Scientist: The target is 4a-hydroxytetrahydrobiopterin dehydratase from Prochlorococcus: MEGWRQKKRPECLEKRFEFQSYEKNRDFLDALGEYCEKVNRFPDISFGKTYANITIRPEENNVKEEISNDDHDFASEIDFLNKQEEN

The starting nanobody, numbered sequentially along its chain, is: QVQLVESGGGLVQPRGSLRLSCAASGFTLSDYMTSWYRQAPGKEREMVSTIIGKLGITNYSDSVKGRFTISRDNAKNTVYLHMNSLKPEDTAVYYCNAATDYYDPWGQGTQVTVSS

Backbone model:
């Protein structure tokens, strides 16, 4: 959960991941894509050669449109994927 | 020898559609971050769309989201830009780019003209 910034307009969690190389960024994004397909949840992803900006928004069925514990859990799983790419 | 060759440009009416192709030779395209850029007369070259990784994660500029789709056919070593709902503002030379840390080859470009 560390390094995620919660914003209000619009409601979201944002984090920028930076990598030493293109290959590490690519491998992280592939791992993220696999995880997203597994859980059927997709954040907004903006990326360049060595960075990825991940934005988590409240799910569309969330009538309050507020960040929830499920959103924080999703963010933590993404952090875990990044730690595995550091090996 | 590394080469990118764009094709599929042409003259099209507003709200029309066009498919651009970028064929790569001398390297495996899916190992690279592959992008479409465009440059209109008197303007800076701008990113249109990018595809990265084996799963093909995509990114789009705000000006083309919902209208353009990037796709990749690994068997043909080719990336495509499917352009729908074309506007006169989309008139530009479209370039294909593939990039890693050390290599950044470009194609020669293909002209897209959306008439009045």
């Amino acid at each position: 959960m560390e390094g995620w910034r919660q914003k209000k307009r619009p409601e979201c969690l944002e984090k920028r991941f930076e990598f030493q190389s293109y290959e590490k960024n690519r491998d992280f994004l592939d791992a993220l894509g696999e995880y997203c397909e597994k859980v059927n949840r997709f954040p907004d992803i903006s990326f360049g050669k060595t960075y990825a900006n991940i934005t988590i928004r409240p799910e569309e069925n969330n009538v309050k449109e507020e960040i929830s514990n499920d959103d924080h859990d999703f963010a933590s799983e993404i952090d875990f994927l990044n730690k595995q790419e550091e090996n | 020898q590394v080469q990118l060759v764009e094709s599929g440009g042409g003259l099209v009416q507003p709200r029309g559609s066009l498919r651009l192709s970028c064929a790569a030779s001398g390297f495996t395209l899916s190992d690279y971050m592959t992008s479409w850029y465009r440059q209109a007369p008197g303007k800076e070259r701008e990113m249109v769309s990018t595809i990265i990784g084996k799963l093909g994660i995509t990114n789009y500029s705000d000006s083309v989201k919902g209208r353009f789709t990037i796709s990749r056919d690994n068997a043909k070593n080719t990336v495509y830009l499917h352009m729908n709902s074309l506007k006169p503002e989309d008139t530009a030379v479209y370039y294909c780019n593939a990039a890693t840390d050390y290599y950044d080859p470009w194609g020669q470009g293909t002209q897209v003209t959306v008439s009045s």

Colleague: Every structure and effect on binding here comes from computation, not experiment.

Scientist: What happens with T50->I and N59->I in the nanobody's CDR2?

Colleague: Predicted affinity is far lower. Both original residues rest against target F47, and with the isoleucines no reliable pose emerges. Extra bulk may crowd that ring, though either change could be responsible. The starting design remains the baseline.

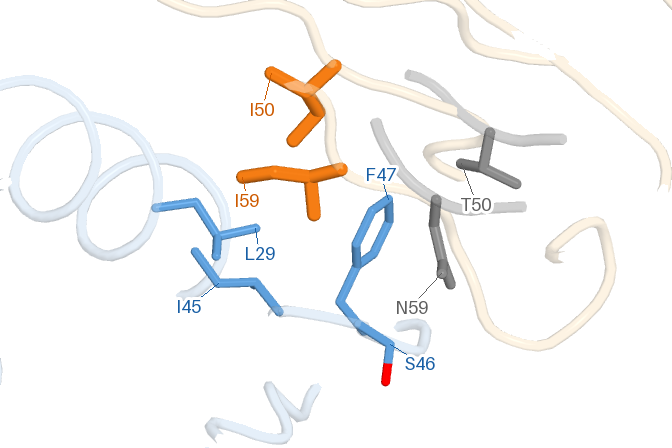
T50->I and N59->I near target I45, S46 and F47, with old side chains gray, new ones orange and target residues blue. In every panel, a dashed line is a polar contact in that particular model; some don't hold up in repeat predictions, and the text doesn't count them.

Scientist: And T100->N, in CDR3?

Colleague: The modelled interface improves, making this the baseline. Like threonine, asparagine lies against target Y22 and has a backbone hydrogen bond with target K49. Binder D101 gains a bond to the backbone of target E23, despite their like charges, while binder L55 loses one to target D30. Perhaps the loop settles more favorably.

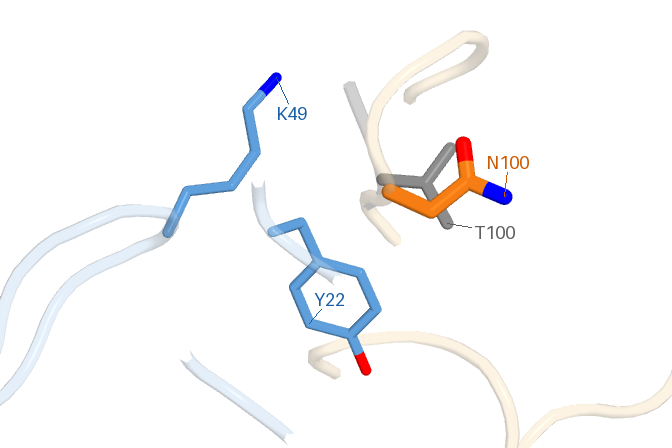
T100->N beside target Y22 and K49.

Scientist: How about I52->D with K54->M in CDR2?

Colleague: The modelled interface deteriorates sharply, so neither stays. Aspartate gains a hydrogen bond to target Y22 and a salt bridge with target R26, but gives up isoleucine's contact with target L29. Methionine keeps lysine's contacts with target D30 without its positive charge. Burying a carboxylate probably costs something, as may losing a cation beside an acidic helix.

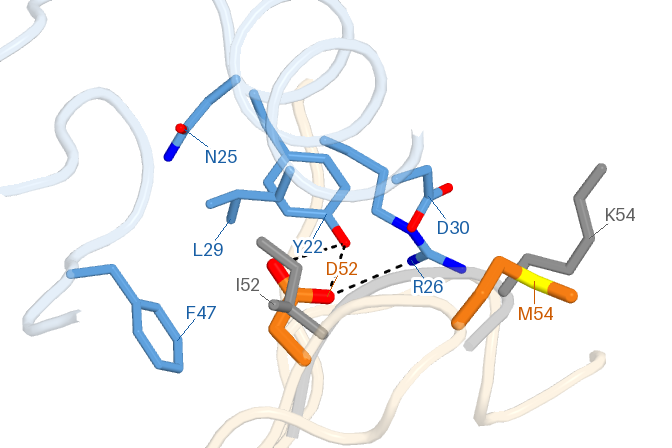
I52->D and K54->M with target Y22, R26, L29, D30 and F47.

Scientist: What do L55->F in CDR2 and D101->E in CDR3 do?

Colleague: Predicted affinity is about the same, and the baseline stands. Phenylalanine extends leucine's coverage of target G33 and E34 to D30 and E37. Glutamate keeps the bond to target Y22's backbone, but loses the packing against that residue and the bond to target E23. A gain and a loss may cancel.

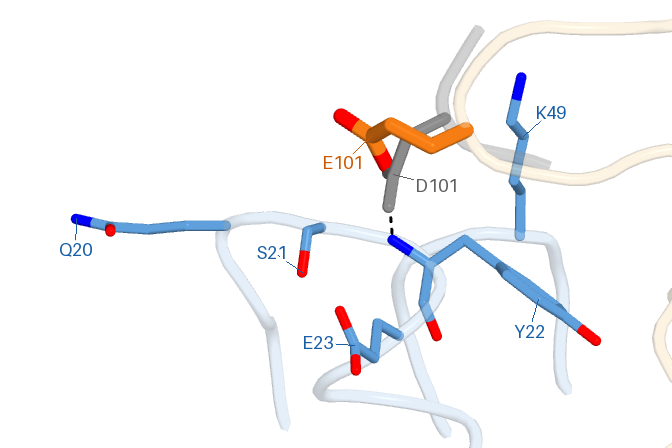
D101->E near target S21, Y22 and E23.

Scientist: Suppose the only change is T50->S.

Colleague: Predicted affinity is higher, and serine joins the baseline. It still touches target F47, while binder I57 gains contact with target I45. Removing a methyl group may let CDR2 sit closer to that strand, consistent with the trouble in the design carrying isoleucine here.

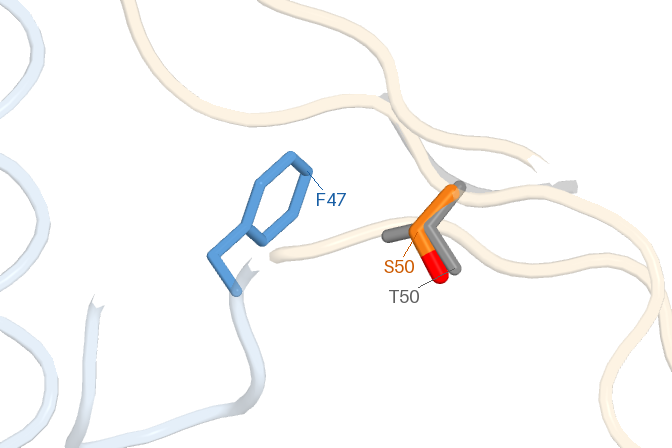
T50->S beside target F47.

Scientist: What about Y32->W in CDR1?

Colleague: The modelled interface is essentially unchanged, so tyrosine stays. Either ring only grazes target Y22, which presumably leaves the larger one little to contribute.

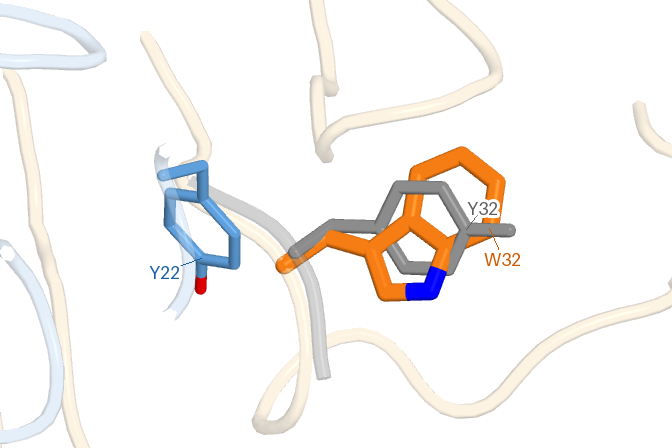
Y32->W near target Y22.

Scientist: And G53->L in CDR2, together with D101->F?

Colleague: Predicted affinity falls a long way, and both are dropped. No dependable pose is found, so there are no new contacts to interpret. Glycine only brushes target R26 and D30, but may allow a tight turn or close approach. Phenylalanine also removes a carboxylate suited to bonding with the backbone of target Y22 and E23.

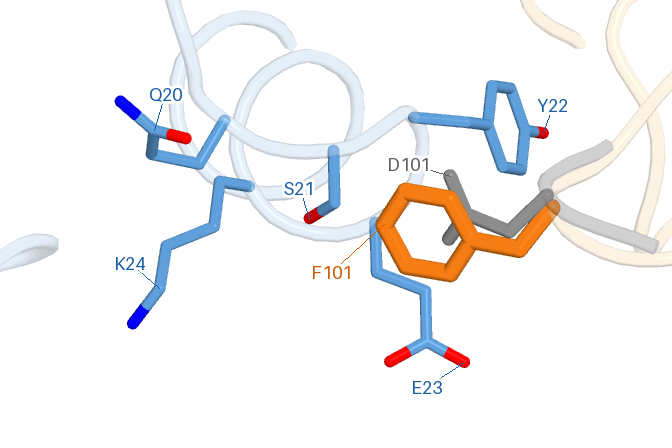
D101->F laid onto the earlier design's pose, near target S21, Y22 and E23.

Scientist: What if L55->F is paired with I57->F, also in CDR2?

Colleague: The modelled interface improves, and both enter the baseline. Binder F55 trades leucine's backbone bond to target D30 for broader packing, from D30 to E37. Binder F57 keeps isoleucine's contacts with target L29 and I45 and adds G33. Glycine leaves a flat patch on a helix, which plausibly suits rings. Binder S30 and D31 also gain backbone bonds with target R26, though some packing elsewhere is lost. Neither change is isolated, so the credit goes to the pair.

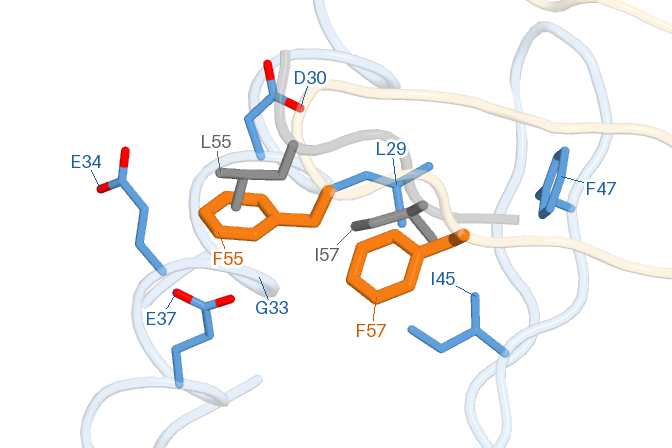
L55->F and I57->F against target L29, D30, G33, E34, E37 and I45.

Scientist: Does N100->D make a difference?

Colleague: Predicted affinity holds about level, and asparagine stays. The similarly shaped aspartate preserves the packing on target Y22 and the backbone bond with target K49. Its charge brings no salt bridge with that lysine.

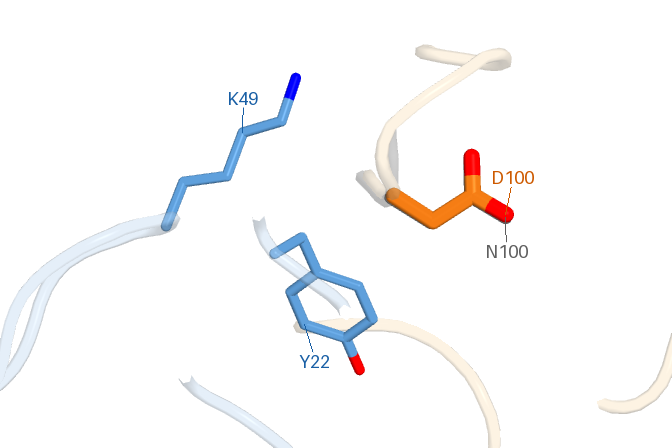
N100->D beside target Y22 and K49.

Scientist: And next door, D101->T?

Colleague: The modelled interface is much as before, so aspartate remains. Threonine still bonds to target Y22's backbone and also bonds with target E23, without the like-charge conflict. However, it gives up packing on target S21 and Y22, which may offset that relief.

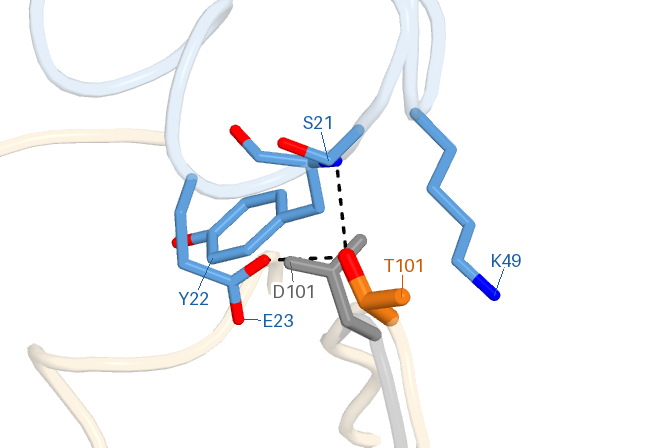
D101->T near target S21, Y22 and E23.

Scientist: How does F57->W fare?

Colleague: There is no clear shift in predicted affinity, and we keep phenylalanine. Tryptophan retains its contacts, reaches target L32, C36 and F42, and bonds to target L29's backbone. Meanwhile binder S30 and D31 lose their bonds with target R26. The bigger ring seems to fit by rearranging contacts elsewhere.

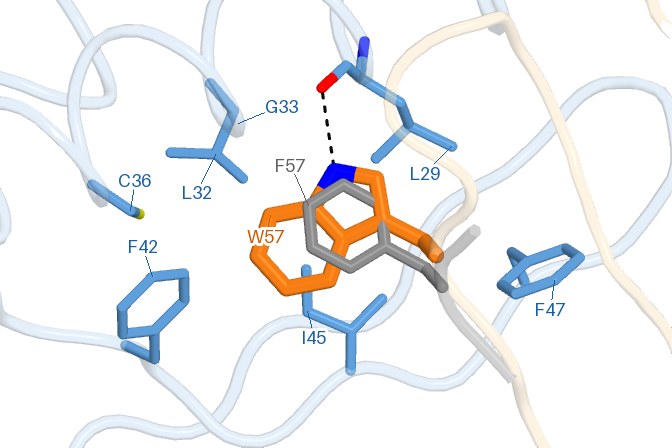
F57->W among target L29, L32, G33, C36, F42 and I45.

Scientist: What comes of N100->V?

Colleague: Predicted affinity is much lower, so it is discarded. Valine holds no lasting contact where asparagine engages target Y22 and K49, and binder D101 loses its bond to Y22's backbone. A new salt bridge between binder D104 and target K49 does not compensate. Since threonine, asparagine and aspartate all keep those contacts, a polar side chain may help position the loop.

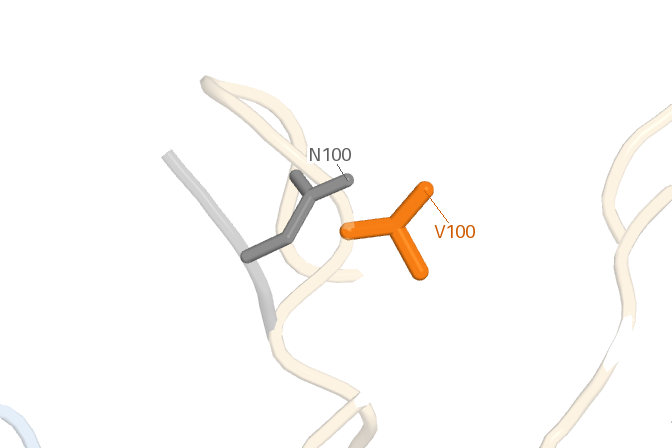
N100->V with the old binder laid onto the new pose, and no target residue near enough to draw.

Scientist: And F55->L with N59->V?

Colleague: The modelled interface neither improves nor deteriorates appreciably, leaving the baseline alone. Leucine loses target D30 and E34 but keeps G33 and E37 and reaches F42. Valine still lies against target S46 and F47, without asparagine's bond to the F47 backbone. In this pairing, at least, the ring and that bond appear dispensable.

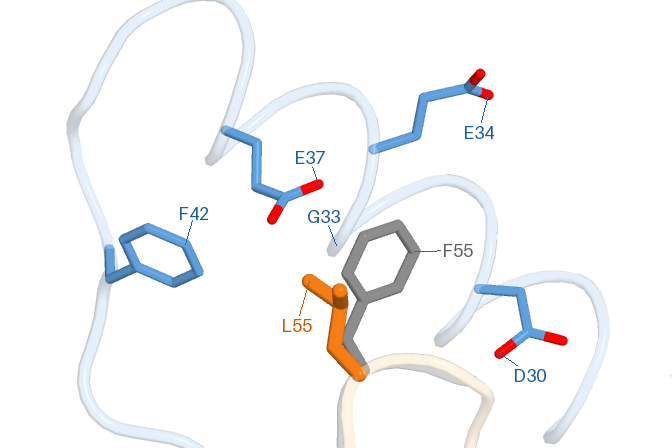
F55->L near target D30, G33, E34, E37 and F42.

Scientist: What about M33->L in CDR1, plus F55->Y?

Colleague: Predicted affinity hardly moves, and neither is adopted. Leucine keeps methionine's backbone bond with target Y22 and its packing on target F47 and K49, swapping contact with G48 for Y22. Tyrosine covers the same helical stretch as phenylalanine. Both look like conservative replacements.

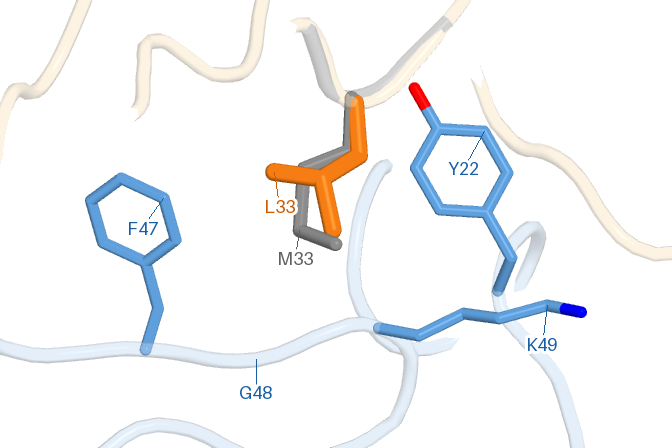
M33->L among target Y22, F47, G48 and K49.

Scientist: Suppose we combine G53->E and F55->H.

Colleague: The modelled interface deteriorates badly, and the baseline is retained. Glutamate presses against target L29 and D30 where glycine makes almost no contact, putting two negative charges together. Histidine keeps most of phenylalanine's contacts but loses target D30. Repulsion or crowding at binder position 53 is plausible, though histidine's polarity could contribute.

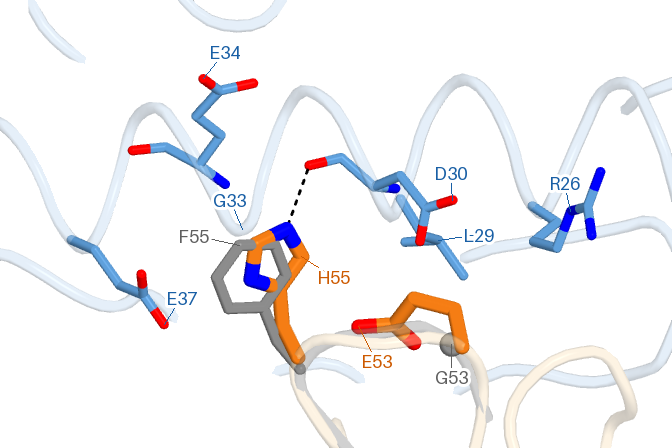
G53->E and F55->H along target L29, D30, G33, E34 and E37.

Scientist: And F55->Y with D101->W?

Colleague: Predicted affinity drops steeply, so neither is kept. Tyrosine again matches phenylalanine's contacts. Tryptophan lies against the target's Q20, S21 and T50, abandoning aspartate's bonds to the backbone of target Y22 and E23. Binder N100 also loses its bond with target K49. Tyrosine is tolerated in the design with M33->L, so tryptophan is the likelier cause.

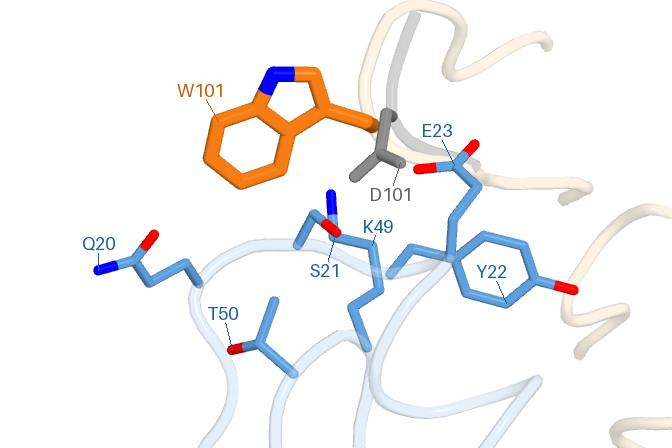
D101->W near target Q20, S21, Y22, E23 and T50.

Scientist: What happens with F55->G and F57->I?

Colleague: Predicted affinity is lower, and the baseline keeps both rings. Glycine offers only a backbone bond with target D30 in place of broad packing. Isoleucine touches target L29 and F47 but loses G33 and I45, and CDR1's bonds with target R26 disappear. Uncovering the helix around G33 probably explains the decline.

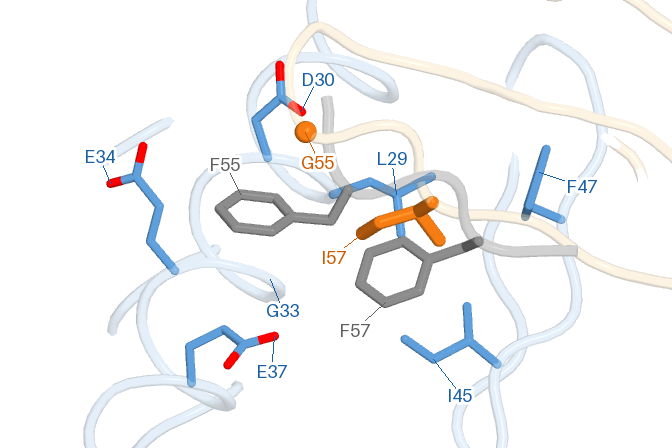
F55->G and F57->I facing target L29, D30, G33, E34 and I45.

Scientist: And I52->Y?

Colleague: The modelled interface deteriorates, so isoleucine stays. Tyrosine keeps the packing on target Y22, L29 and F47, adds N25, R26 and K49, and forms hydrogen bonds with N25 and the backbones of Y22 and K49. Yet binder M33 loses its backbone bond with target Y22, and binder D31 loses its bond with target R26. The ring may gain its contacts by displacing CDR1.

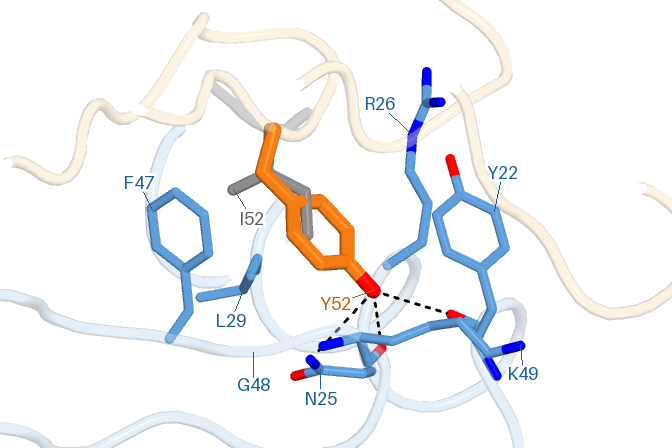
I52->Y among target Y22, N25, R26, L29, F47 and K49.

Scientist: Which design is best overall?

Colleague: The one carrying T50->S, L55->F, I57->F and T100->N, with a confidently modelled interface and far higher predicted affinity than the start: QVQLVESGGGLVQPRGSLRLSCAASGFTLSDYMTSWYRQAPGKEREMVSSIIGKFGFTNYSDSVKGRFTISRDNAKNTVYLHMNSLKPEDTAVYYCNAANDYYDPWGQGTQVTVSS

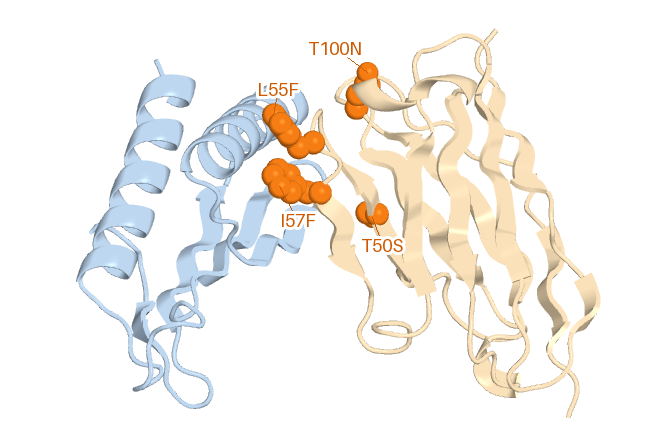
The final complex, with the target pale blue, the binder pale orange and the changed side chains as orange spheres.

Scientist: So what does this target want from a binder?

Colleague: The predictions favor a hydrophobic center on target Y22, L29 and F47, supplied by methionine or leucine at binder position 33 and isoleucine at 52, with a small serine at 50. Along the target helix around G33, they favor phenylalanine or tryptophan at binder 57 and phenylalanine, tyrosine or leucine at 55. Binder K54 complements target D30 and E34, while N59 lies along the target's S46 and F47.

At the edge, they favor compact polar residues: asparagine or aspartate at binder 100, and aspartate or threonine at 101, bonding to the target backbone around Y22. CDR1's backbone bonds with target Y22 and R26 also look worth preserving.

They disfavor valine at binder 100 and tyrosine at 52. Less certainly, because these come in pairs, they argue against bulk at 50, charge at 52, replacing G53, stripping the side chain from 55 and aromatic rings at 101. Additional contacts alone do not ensure higher predicted affinity, especially when they cost existing ones.